How does a small protein settle onto a surface where greasy side chains lie among acids and bases? Covering the nonpolar groups frees them from water, but covering a charge without giving it a partner is costly. That was the problem posed by a site built largely of β-strands on Rpo7, a subunit of archaeal DNA-directed RNA polymerase. Every structure here was computed, and each statement about binding came from a prediction for the modelled interface, with nothing measured.

The target had this sequence: MYKVVTKEDTIRIPAEYMRKGQSLDQHIDRLSMSAFEGRFDDQNRFILVTNNHKTIGRGRIIHGDGAIYQRVQFDAVLFCMDDYEVVEGAVSEINEFGAFVRIGPMEALLHKSQIMEDTVEANIGKGMIEGRKTGKQIGVGSFVRARIVSLSPDTSDPRRSKIGLTSKQPGLGCPEWKRIDKNNEGSD

The starting design was a 63-residue minibinder: MKRRRRDSYDDSDYYSIYSIEEAIKLLKFLSKIFRKRPGSKKAKDIREALSFFSRQLVYLLER

Co-folded model of the target and the binder:
């Protein structure tokens, strides 16, 4: 889920970046955004955006490194994911494996075996998956609520993190499925 | 702090994660950045977050 925090961290600036007579203050926003945005923080929380960057103290040069180390304070919007957390998003793609769902800045897989308590048939040309017994449908643009059942963060490229979802549990899935459940109920 | 287990949710449980004050705080922060960086490749992520908090706020205001 999203959070706003104030953070302190250190950026490494290669000395050659500063050779052209440029001051660090002219570039602190761009350098901080480049260093932190779209990455996990030290607690494996995804940094969506940062703002209000301020230097803290003087930059330090480490002998033999050829870089300036500068502490910065900034505000950040984080996107946090935990195992078994309920999330929501829209389906961006349907393929033979299931539905890709955009969960905040991330993309997750709702595997066809995890969509519903029903046998499903995919129609990739229509961008739809349908339950054979229930008639429940999910397709591109569908809004879905799902639980994270597997989470493998990729620290080198956080957007390639492997996120597995399920919507088979009570209260999950597409909102319109609740009406279908009521209509099918009670015939036994 | 958690009052319910994550294995059982309905719409009211999900949309009550944030207070009105928290949702407004996040909307203000994101809107400020969105105006500052129109057309950036992060604009899509910011719009998604704004859309999320707009839905949260509508639910909270409608009870």
């Amino acid at each position: 889920m999203y959070k706003v925090v104030t953070k302190e961290d250190t950026i490494r600036i290669p000395a050659e970046y500063m050779r052209k007579g440029q001051s660090l203050d002219q570039h602190i926003d761009r350098l901080s955004m480049s260093a932190f945005e779209g990455r996990f923080d030290d607690q494996n929380r995804f940094i969506l955006v940062t703002n209000n960057h301020k230097t803290i103290g003087r930059g330090r040069i480490i002998h033999g490194d050829g870089a300036i180390y500068q502490r910065v304070q900034f505000d950040a919007v984080l996107f946090c994911m935990d195992d078994y957390e309920v999330v929501e998003g829209a389906v961006s793609e349907i393929n033979e494996f299931g539905a890709f769902v955009r969960i905040g800045p991330m993309e997750a897989l709702l595997h066809k075996s995890q969509i519903m308590e029903d046998t499903v048939e995919a129609n990739i040309g229509k961008g739809m998956i349908e339950g054979r017994k229930t008639g429940k449908q999910i397709g591109v643009g569908s809004f879905v609520r799902a639980r994270i059942v597997s989470l493998s963060p990729d620290t080198s490229d956080p957007r390639r993190s492997k996120i597995g979802l399920t919507s088979k549990q009570p209260g999950l899935g597409c909102p319109e499925w609740k009406r279908i459940d009521k209509n099918n109920e009670g015939s036994d | 702090m958690k009052r319910r287990r994550r294995d059982s949710y309905d719409d009211s449980d999900y949309y009550s994660i944030y207070s009105i004050e928290e949702a407004i705080k996040l909307l203000k922060f994101l809107s400020k950045i969105f105006r500052k960086r129109p057309g950036s490749k992060k604009a899509k992520d910011i719009r998604e977050a704004l859309s999320f908090f707009s839905r949260q706020l509508v639910y909270l205001l409608e009870r």

It met the target with a long N-terminal loop and two helices. All mutations were in the binder, and each variant was built on, and compared with, the best design so far, which I will call the reference.

With Tyr14Trp and Tyr18Arg, both in the long loop, the design was predicted to bind far worse. Tyr14 had lain against target Val86, Val87, Glu88 and Arg145, whereas tryptophan reached only Val86. Tyr18 had covered target Met1 and hydrogen-bonded to the backbone of Tyr2, and arginine found no lasting partner. Either loss could have loosened the loop, so the starting design remained the reference.

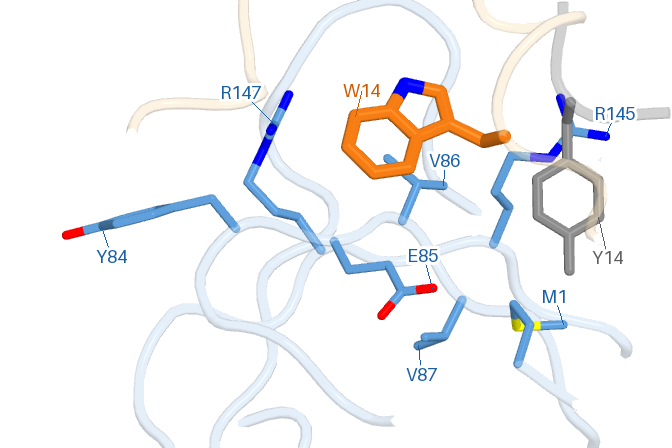
Tyr14Trp near target Val86, Val87 and Arg145, with the old side chain gray, the new one orange and target residues blue. Each close-up shows one of several predicted models, with close polar atoms joined by dashes; the text goes by what most predictions agree on, which may be fewer bonds.

Phe52Leu and Phe53Glu, in the second helix, were also predicted to be very harmful. Leu52 gave up the ring's contacts with target Met1, Tyr2 and Glu88 for Gly89, Ala90 and Phe143. Glu53 still touched target Tyr2, but an acid was probably a poor substitute for a nonpolar group against that ring.

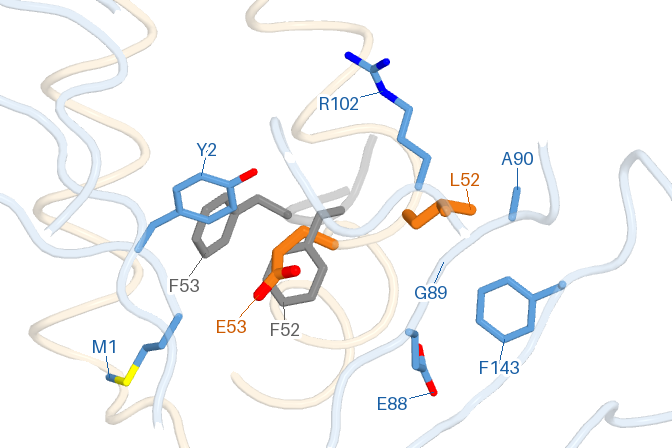
Phe52Leu and Phe53Glu with target Met1, Tyr2, Glu88 and Phe143.

Leu30Glu, in the first helix, and Arg37Gln, in the loop after it, gave a variant predicted to bind worse. The binder adopted a different pose, with Glu30 away from target Val77 and near the like charge of Glu37. Gln37 kept none of the arginine's contacts: a salt bridge to target Glu37, a hydrogen bond to the Thr50 backbone and packing against Met33. Both changes plausibly made the binder less welcome beside that acid.

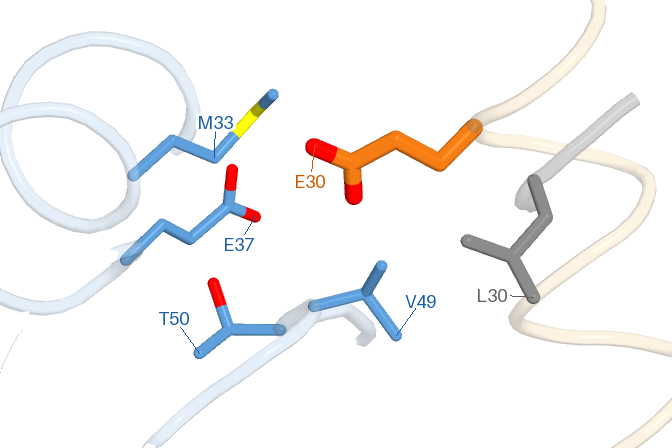
Leu30Glu near target Glu37 and Val49, with the old binder laid onto the new pose.

Ile33Val and Glu48Ile, one in each helix, were predicted to be helpful, and this variant became the reference. Valine kept the contacts with target Val49 and Asn51 using one carbon fewer, while nearby binder Phe29 gained target Ala76. Ile48 touched target Arg102 as well as Gly104, although binder Asp45 lost its salt bridge to that arginine. The helices may have seated more snugly, but neither mutation could be credited alone.

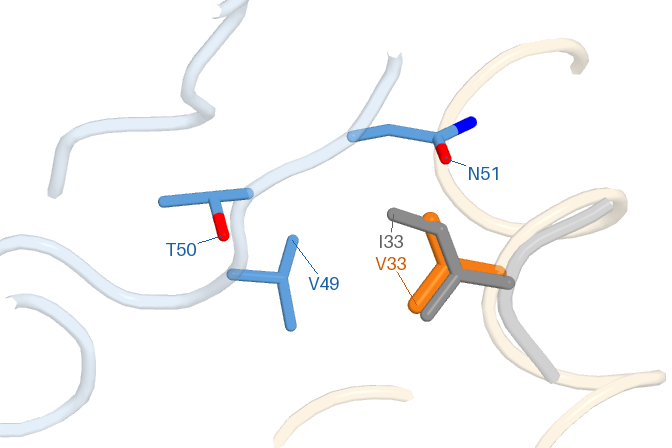
Ile33Val beside target Val49, Thr50 and Asn51.

Predicted binding hardly moved with Tyr9Trp and Lys42Tyr. In the loop, Trp9 leaned on target Arg145, where tyrosine had had no steady contact in this reference. In the second helix, Tyr42 stayed against target Glu37, adding a hydrogen bond to its backbone and a contact with Gly38. The extra contacts brought no evident gain, and the variant was set aside.

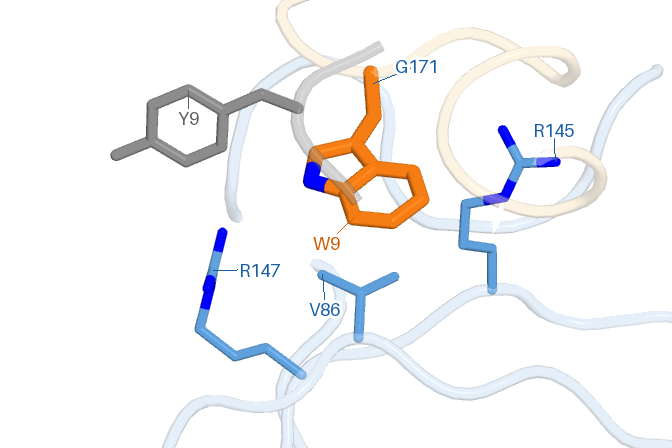
Tyr9Trp near target Val86, Arg145 and Arg147, with the old binder laid onto the new pose.

Lys42Gln with Arg55Gln was predicted to be harmless, though not enough to replace the reference. As the pose shifted, position 42 moved from target Glu37 to Val49, and position 55, further along the same helix, let go of target Phe143. Neither positive charge appeared essential.

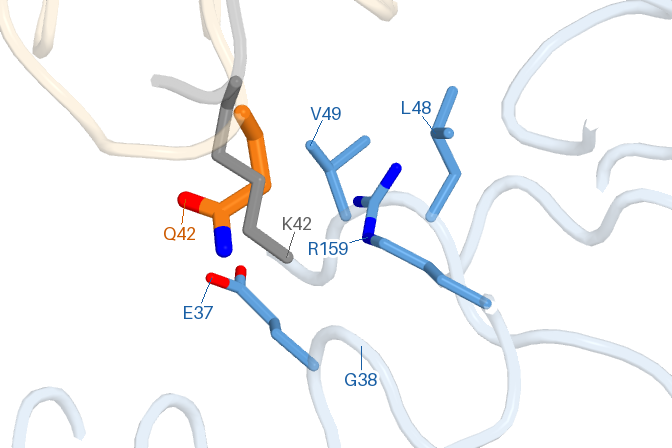
Lys42Gln among target Glu37, Leu48 and Val49.

The variant carrying Phe52Tyr and Phe53Leu was predicted to bind better and took over as the reference. Both residues stayed against target Tyr2, with Tyr52 exchanging target Met1 for Glu88. Binder Leu26 also gained target Tyr2 and Lys3. Unlike the earlier pair at these positions, this one kept a ring at 52 and a nonpolar group at 53, and the smaller leucine may have let the first helix approach the target's N-terminal strand.

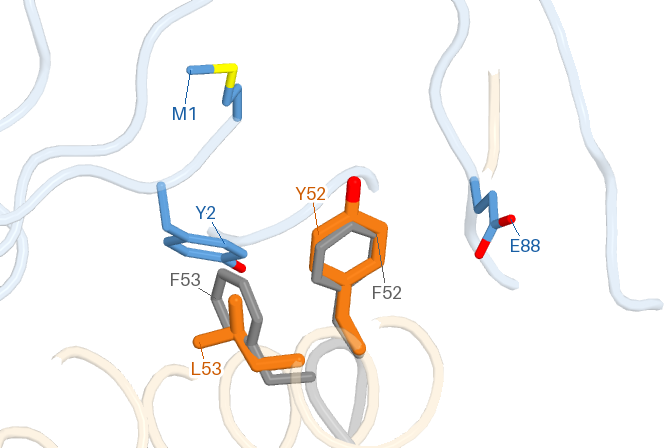
Phe52Tyr and Phe53Leu with target Met1, Tyr2 and Glu88.

Asp7Val and Arg55Lys left predicted binding about the same and were not kept. Position 7, in the loop, had no steady partner before or after. Arg55 had touched target Phe143 and formed a salt bridge with Glu88, and lysine did neither in the shifted pose. Salt bridges open to water often contribute little, which may have been the case here.

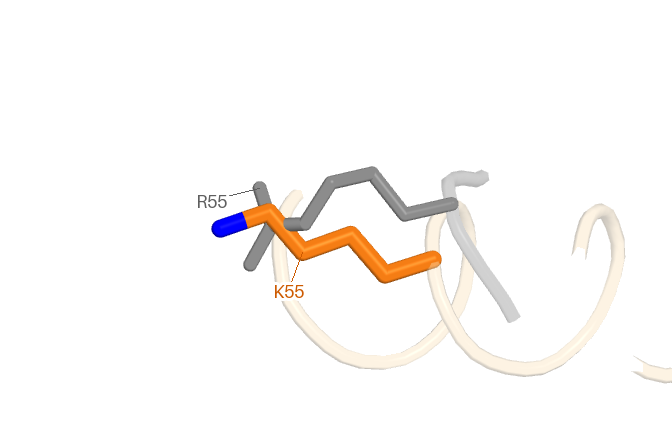
Arg55Lys, with the old binder laid onto the new pose and no target residue close enough to be drawn.

For Tyr15Pro and Lys42Met the prediction was better binding, making this the new reference. Met42 traded the lysine's salt bridge with target Glu37 for contacts with Phe46 and Leu48, which suited a flexible, nonpolar chain. Neither residue at 15 held the target steadily, but proline restricts the backbone and may have reshaped the loop. The pose shifted, and binder Asp7 arrived at target Pro175 and Glu176. The two effects could not be separated.

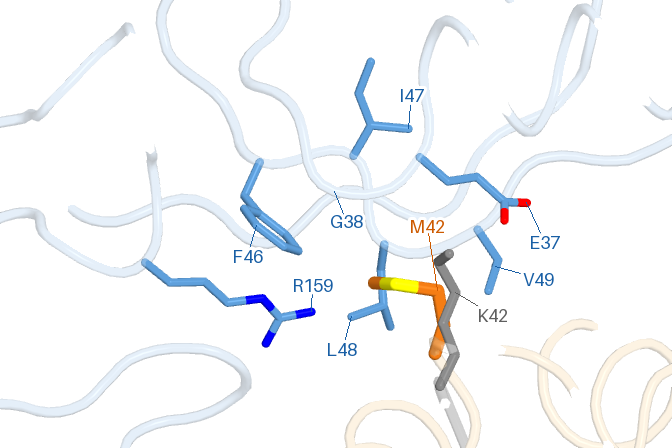
Lys42Met with target Glu37, Phe46 and Leu48.

Ile48Glu and Tyr59His, in the second helix, were predicted to make little difference, so the reference stood. Glu48 kept target Gly104 but lost Arg102, and His59 gave up what had been only a glancing contact with target Glu88. This return to glutamate hinted that Val33 had mattered more than Ile48 in their earlier pairing, though the background had since changed.

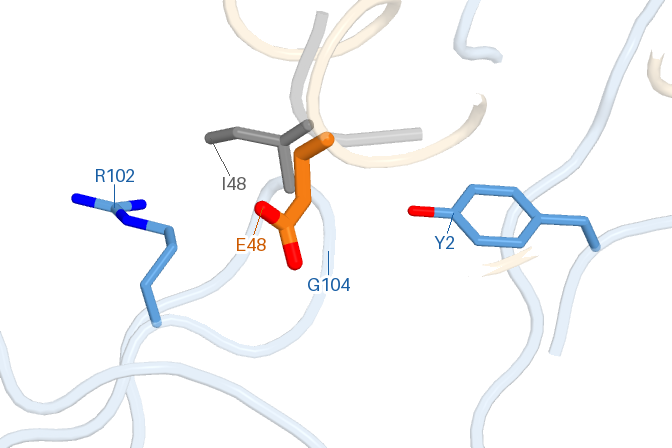
Ile48Glu near target Arg102 and Gly104.

The loop mutations Ser8Gly and Ile17Phe were predicted to be neutral. Position 8 only grazed the target either way. Phe17 kept target Met1 and spread onto Val86 and Glu88, while binder Asp7 left target Pro175 and Glu176. Gains and losses along the loop may have cancelled, and neither mutation was retained.

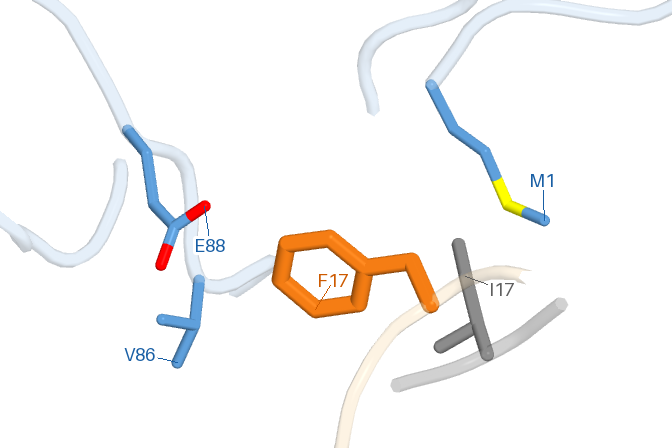
Ile17Phe with target Met1, Val86 and Glu88.

Ser8Ile together with Leu26Tyr was predicted to bind far worse. The variant could not be placed on the target with confidence, so its contacts could not be read. Ser8 had been peripheral, whereas Leu26, in the first helix, had nestled among target Tyr2, Lys3, Val4 and Val77. Crowding by the larger tyrosine was my main suspect.

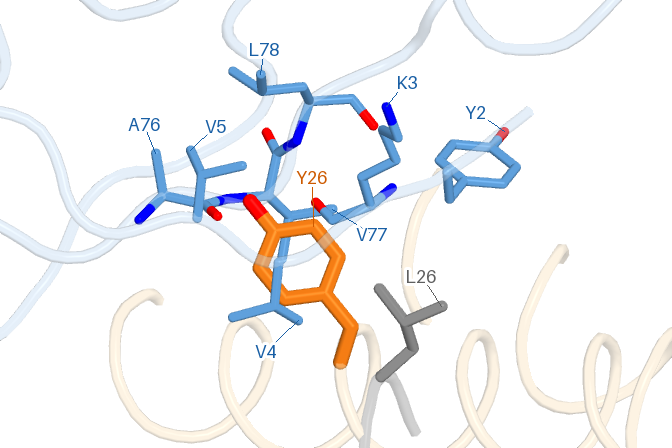
Leu26Tyr near target Tyr2, Lys3, Val4 and Val77, with the variant laid onto the earlier design's pose.

Lys44Asp and Ala49Ile, in the second helix, were predicted to be harmful. Asp44 removed a positive charge from beside target Arg102 but formed no steady contact itself. Where alanine had touched only target Tyr2, isoleucine also pressed on Leu48 and Gly104, and the pose shifted. The branched side chain may have wedged the helix out of its seat.

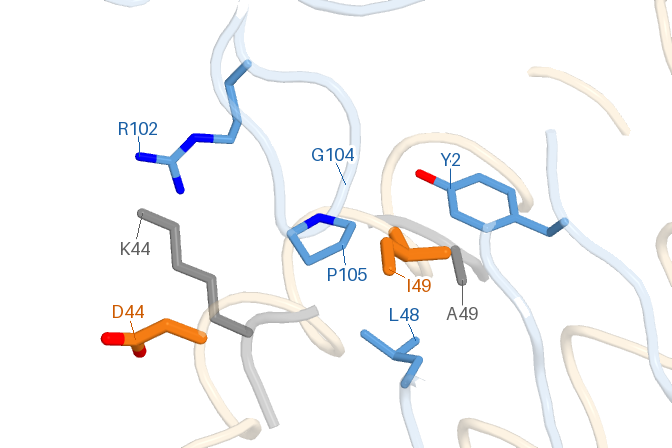
Ala49Ile and Lys44Asp with target Tyr2, Leu48, Arg102 and Gly104.

Worse binding was also predicted for Val33Trp with Arg37Lys. Trp33 reached target Met33 and hydrogen-bonded to Glu37 and the Thr50 backbone, all partners of binder Arg37. Lys37 kept only target Met33, losing the salt bridge to Glu37 and the hydrogen bonds to Thr50 and Asn51. Arginine can donate hydrogen bonds in several directions at once, and the bulky indole apparently did not make up for it.

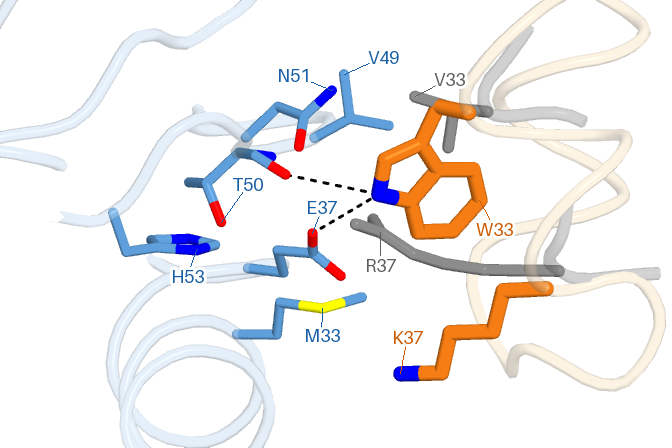
Val33Trp and Arg37Lys among target Met33, Glu37, Thr50 and Asn51.

Phe29His and Leu53Phe were predicted to be very harmful. Phe29 had spread across target Val4, Val49, Asn51, Asp75, Ala76 and Val77, but the smaller, more polar histidine kept just Val77 and a hydrogen bond to Asn51. Phe53 still touched target Tyr2 and had been present in earlier references, so the lost packing at 29 probably explained much of the drop.

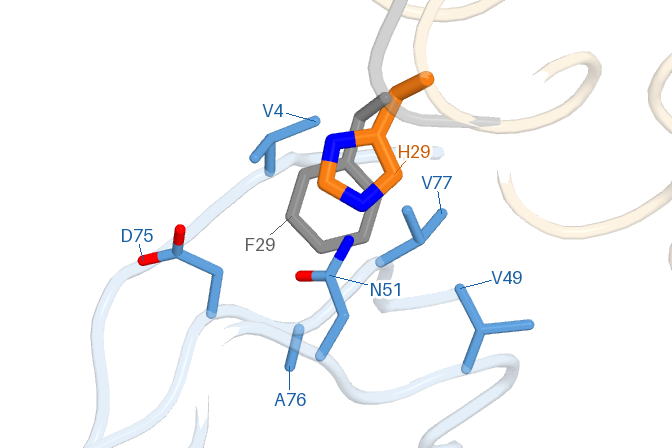
Phe29His over target Val4, Val49, Asn51 and Val77.

With Asp7Glu and Met42Arg, predicted binding was essentially unchanged, and the reference stayed. Glu7 preserved a salt bridge to target Arg179 while leaving Pro175 and Glu176. Arg42 left target Phe46 and Leu48 for Val49 and a salt bridge with Glu37, at the price of nearing the positive Arg159. Position 42 thus seemed able to use either nonpolar or charged partners.

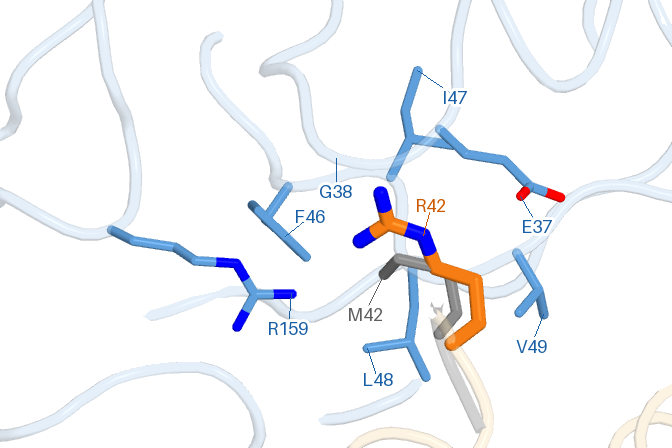
Met42Arg with target Glu37, Phe46, Leu48 and Arg159.

Ser8Trp and Ile17Met were predicted to be harmless but brought no gain to carry forward. Even tryptophan at 8 merely brushed target Pro175, and Met17 rested on target Met1 as isoleucine had. This tolerance of bulk at 8 strengthened the earlier suspicion of Leu26Tyr.

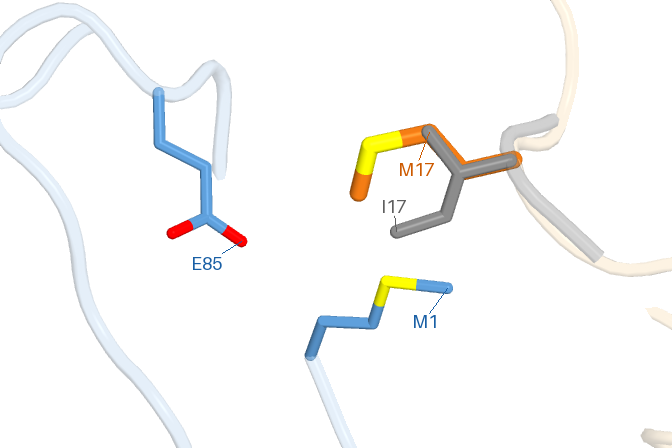
Ile17Met near target Met1 and Glu85.

The variant with Tyr14Ala and Leu30His was predicted to bind far worse, and it took a different pose. Tyr14 had packed against target Val86, Arg145, Gly171 and Leu172 and hydrogen-bonded to the Pro170 backbone, none of which alanine maintained. His30 left target Val77 for Val49 and a hydrogen bond to Glu37. Two separate anchors seemed to have been lost together.

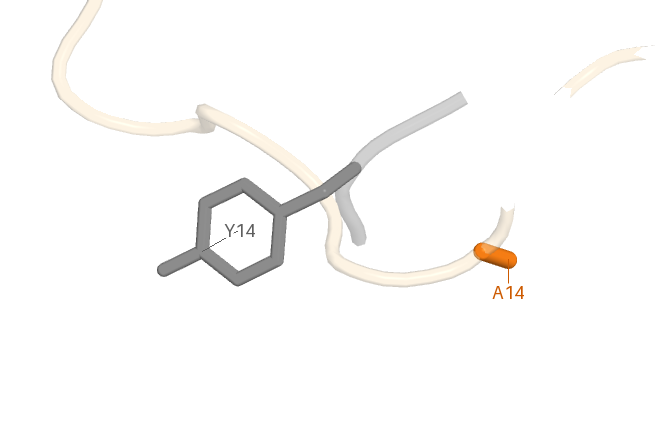
Tyr14Ala, with the old binder laid onto the new pose and no target residue close enough to be drawn.

The best design overall therefore carried Tyr15Pro, Ile33Val, Lys42Met, Glu48Ile, Phe52Tyr and Phe53Leu. It was predicted to bind far better than the starting design, with a confidently modelled interface.

Its sequence was: MKRRRRDSYDDSDYPSIYSIEEAIKLLKFLSKVFRKRPGSKMAKDIRIALSYLSRQLVYLLER

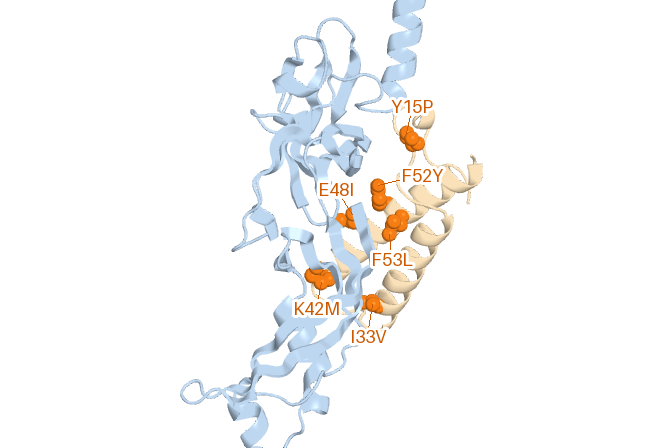
The whole final complex, with the target pale blue, the binder pale orange and side chains that differ from the start as orange spheres.

So what did this target want? Mutations came in pairs, which makes each preference an inference, but the predictions favored a closely fitted nonpolar core. On the first helix, that meant Leu26, Phe29, Leu30 and a compact Val33 over target Val4, Val49 and Val77. On the second, it meant a small Ala49, an aromatic Tyr52 and a nonpolar Leu53 around target Tyr2.

Beyond the core, the predictions favored keeping binder Tyr14 against target Val86 and Arg145, Tyr18 against target Met1, and Arg37 bonded to target Glu37, Thr50 and Asn51. Pro15 and Met42 were favored as a pair, while binder positions 7, 8, 17, 42, 48 and 55 accepted some variety. The changes to avoid, on these predictions, were extra bulk at binder positions 26, 33 and 49, polar or charged groups at 29, 30 and 53, and replacement of those two loop tyrosines or Arg37.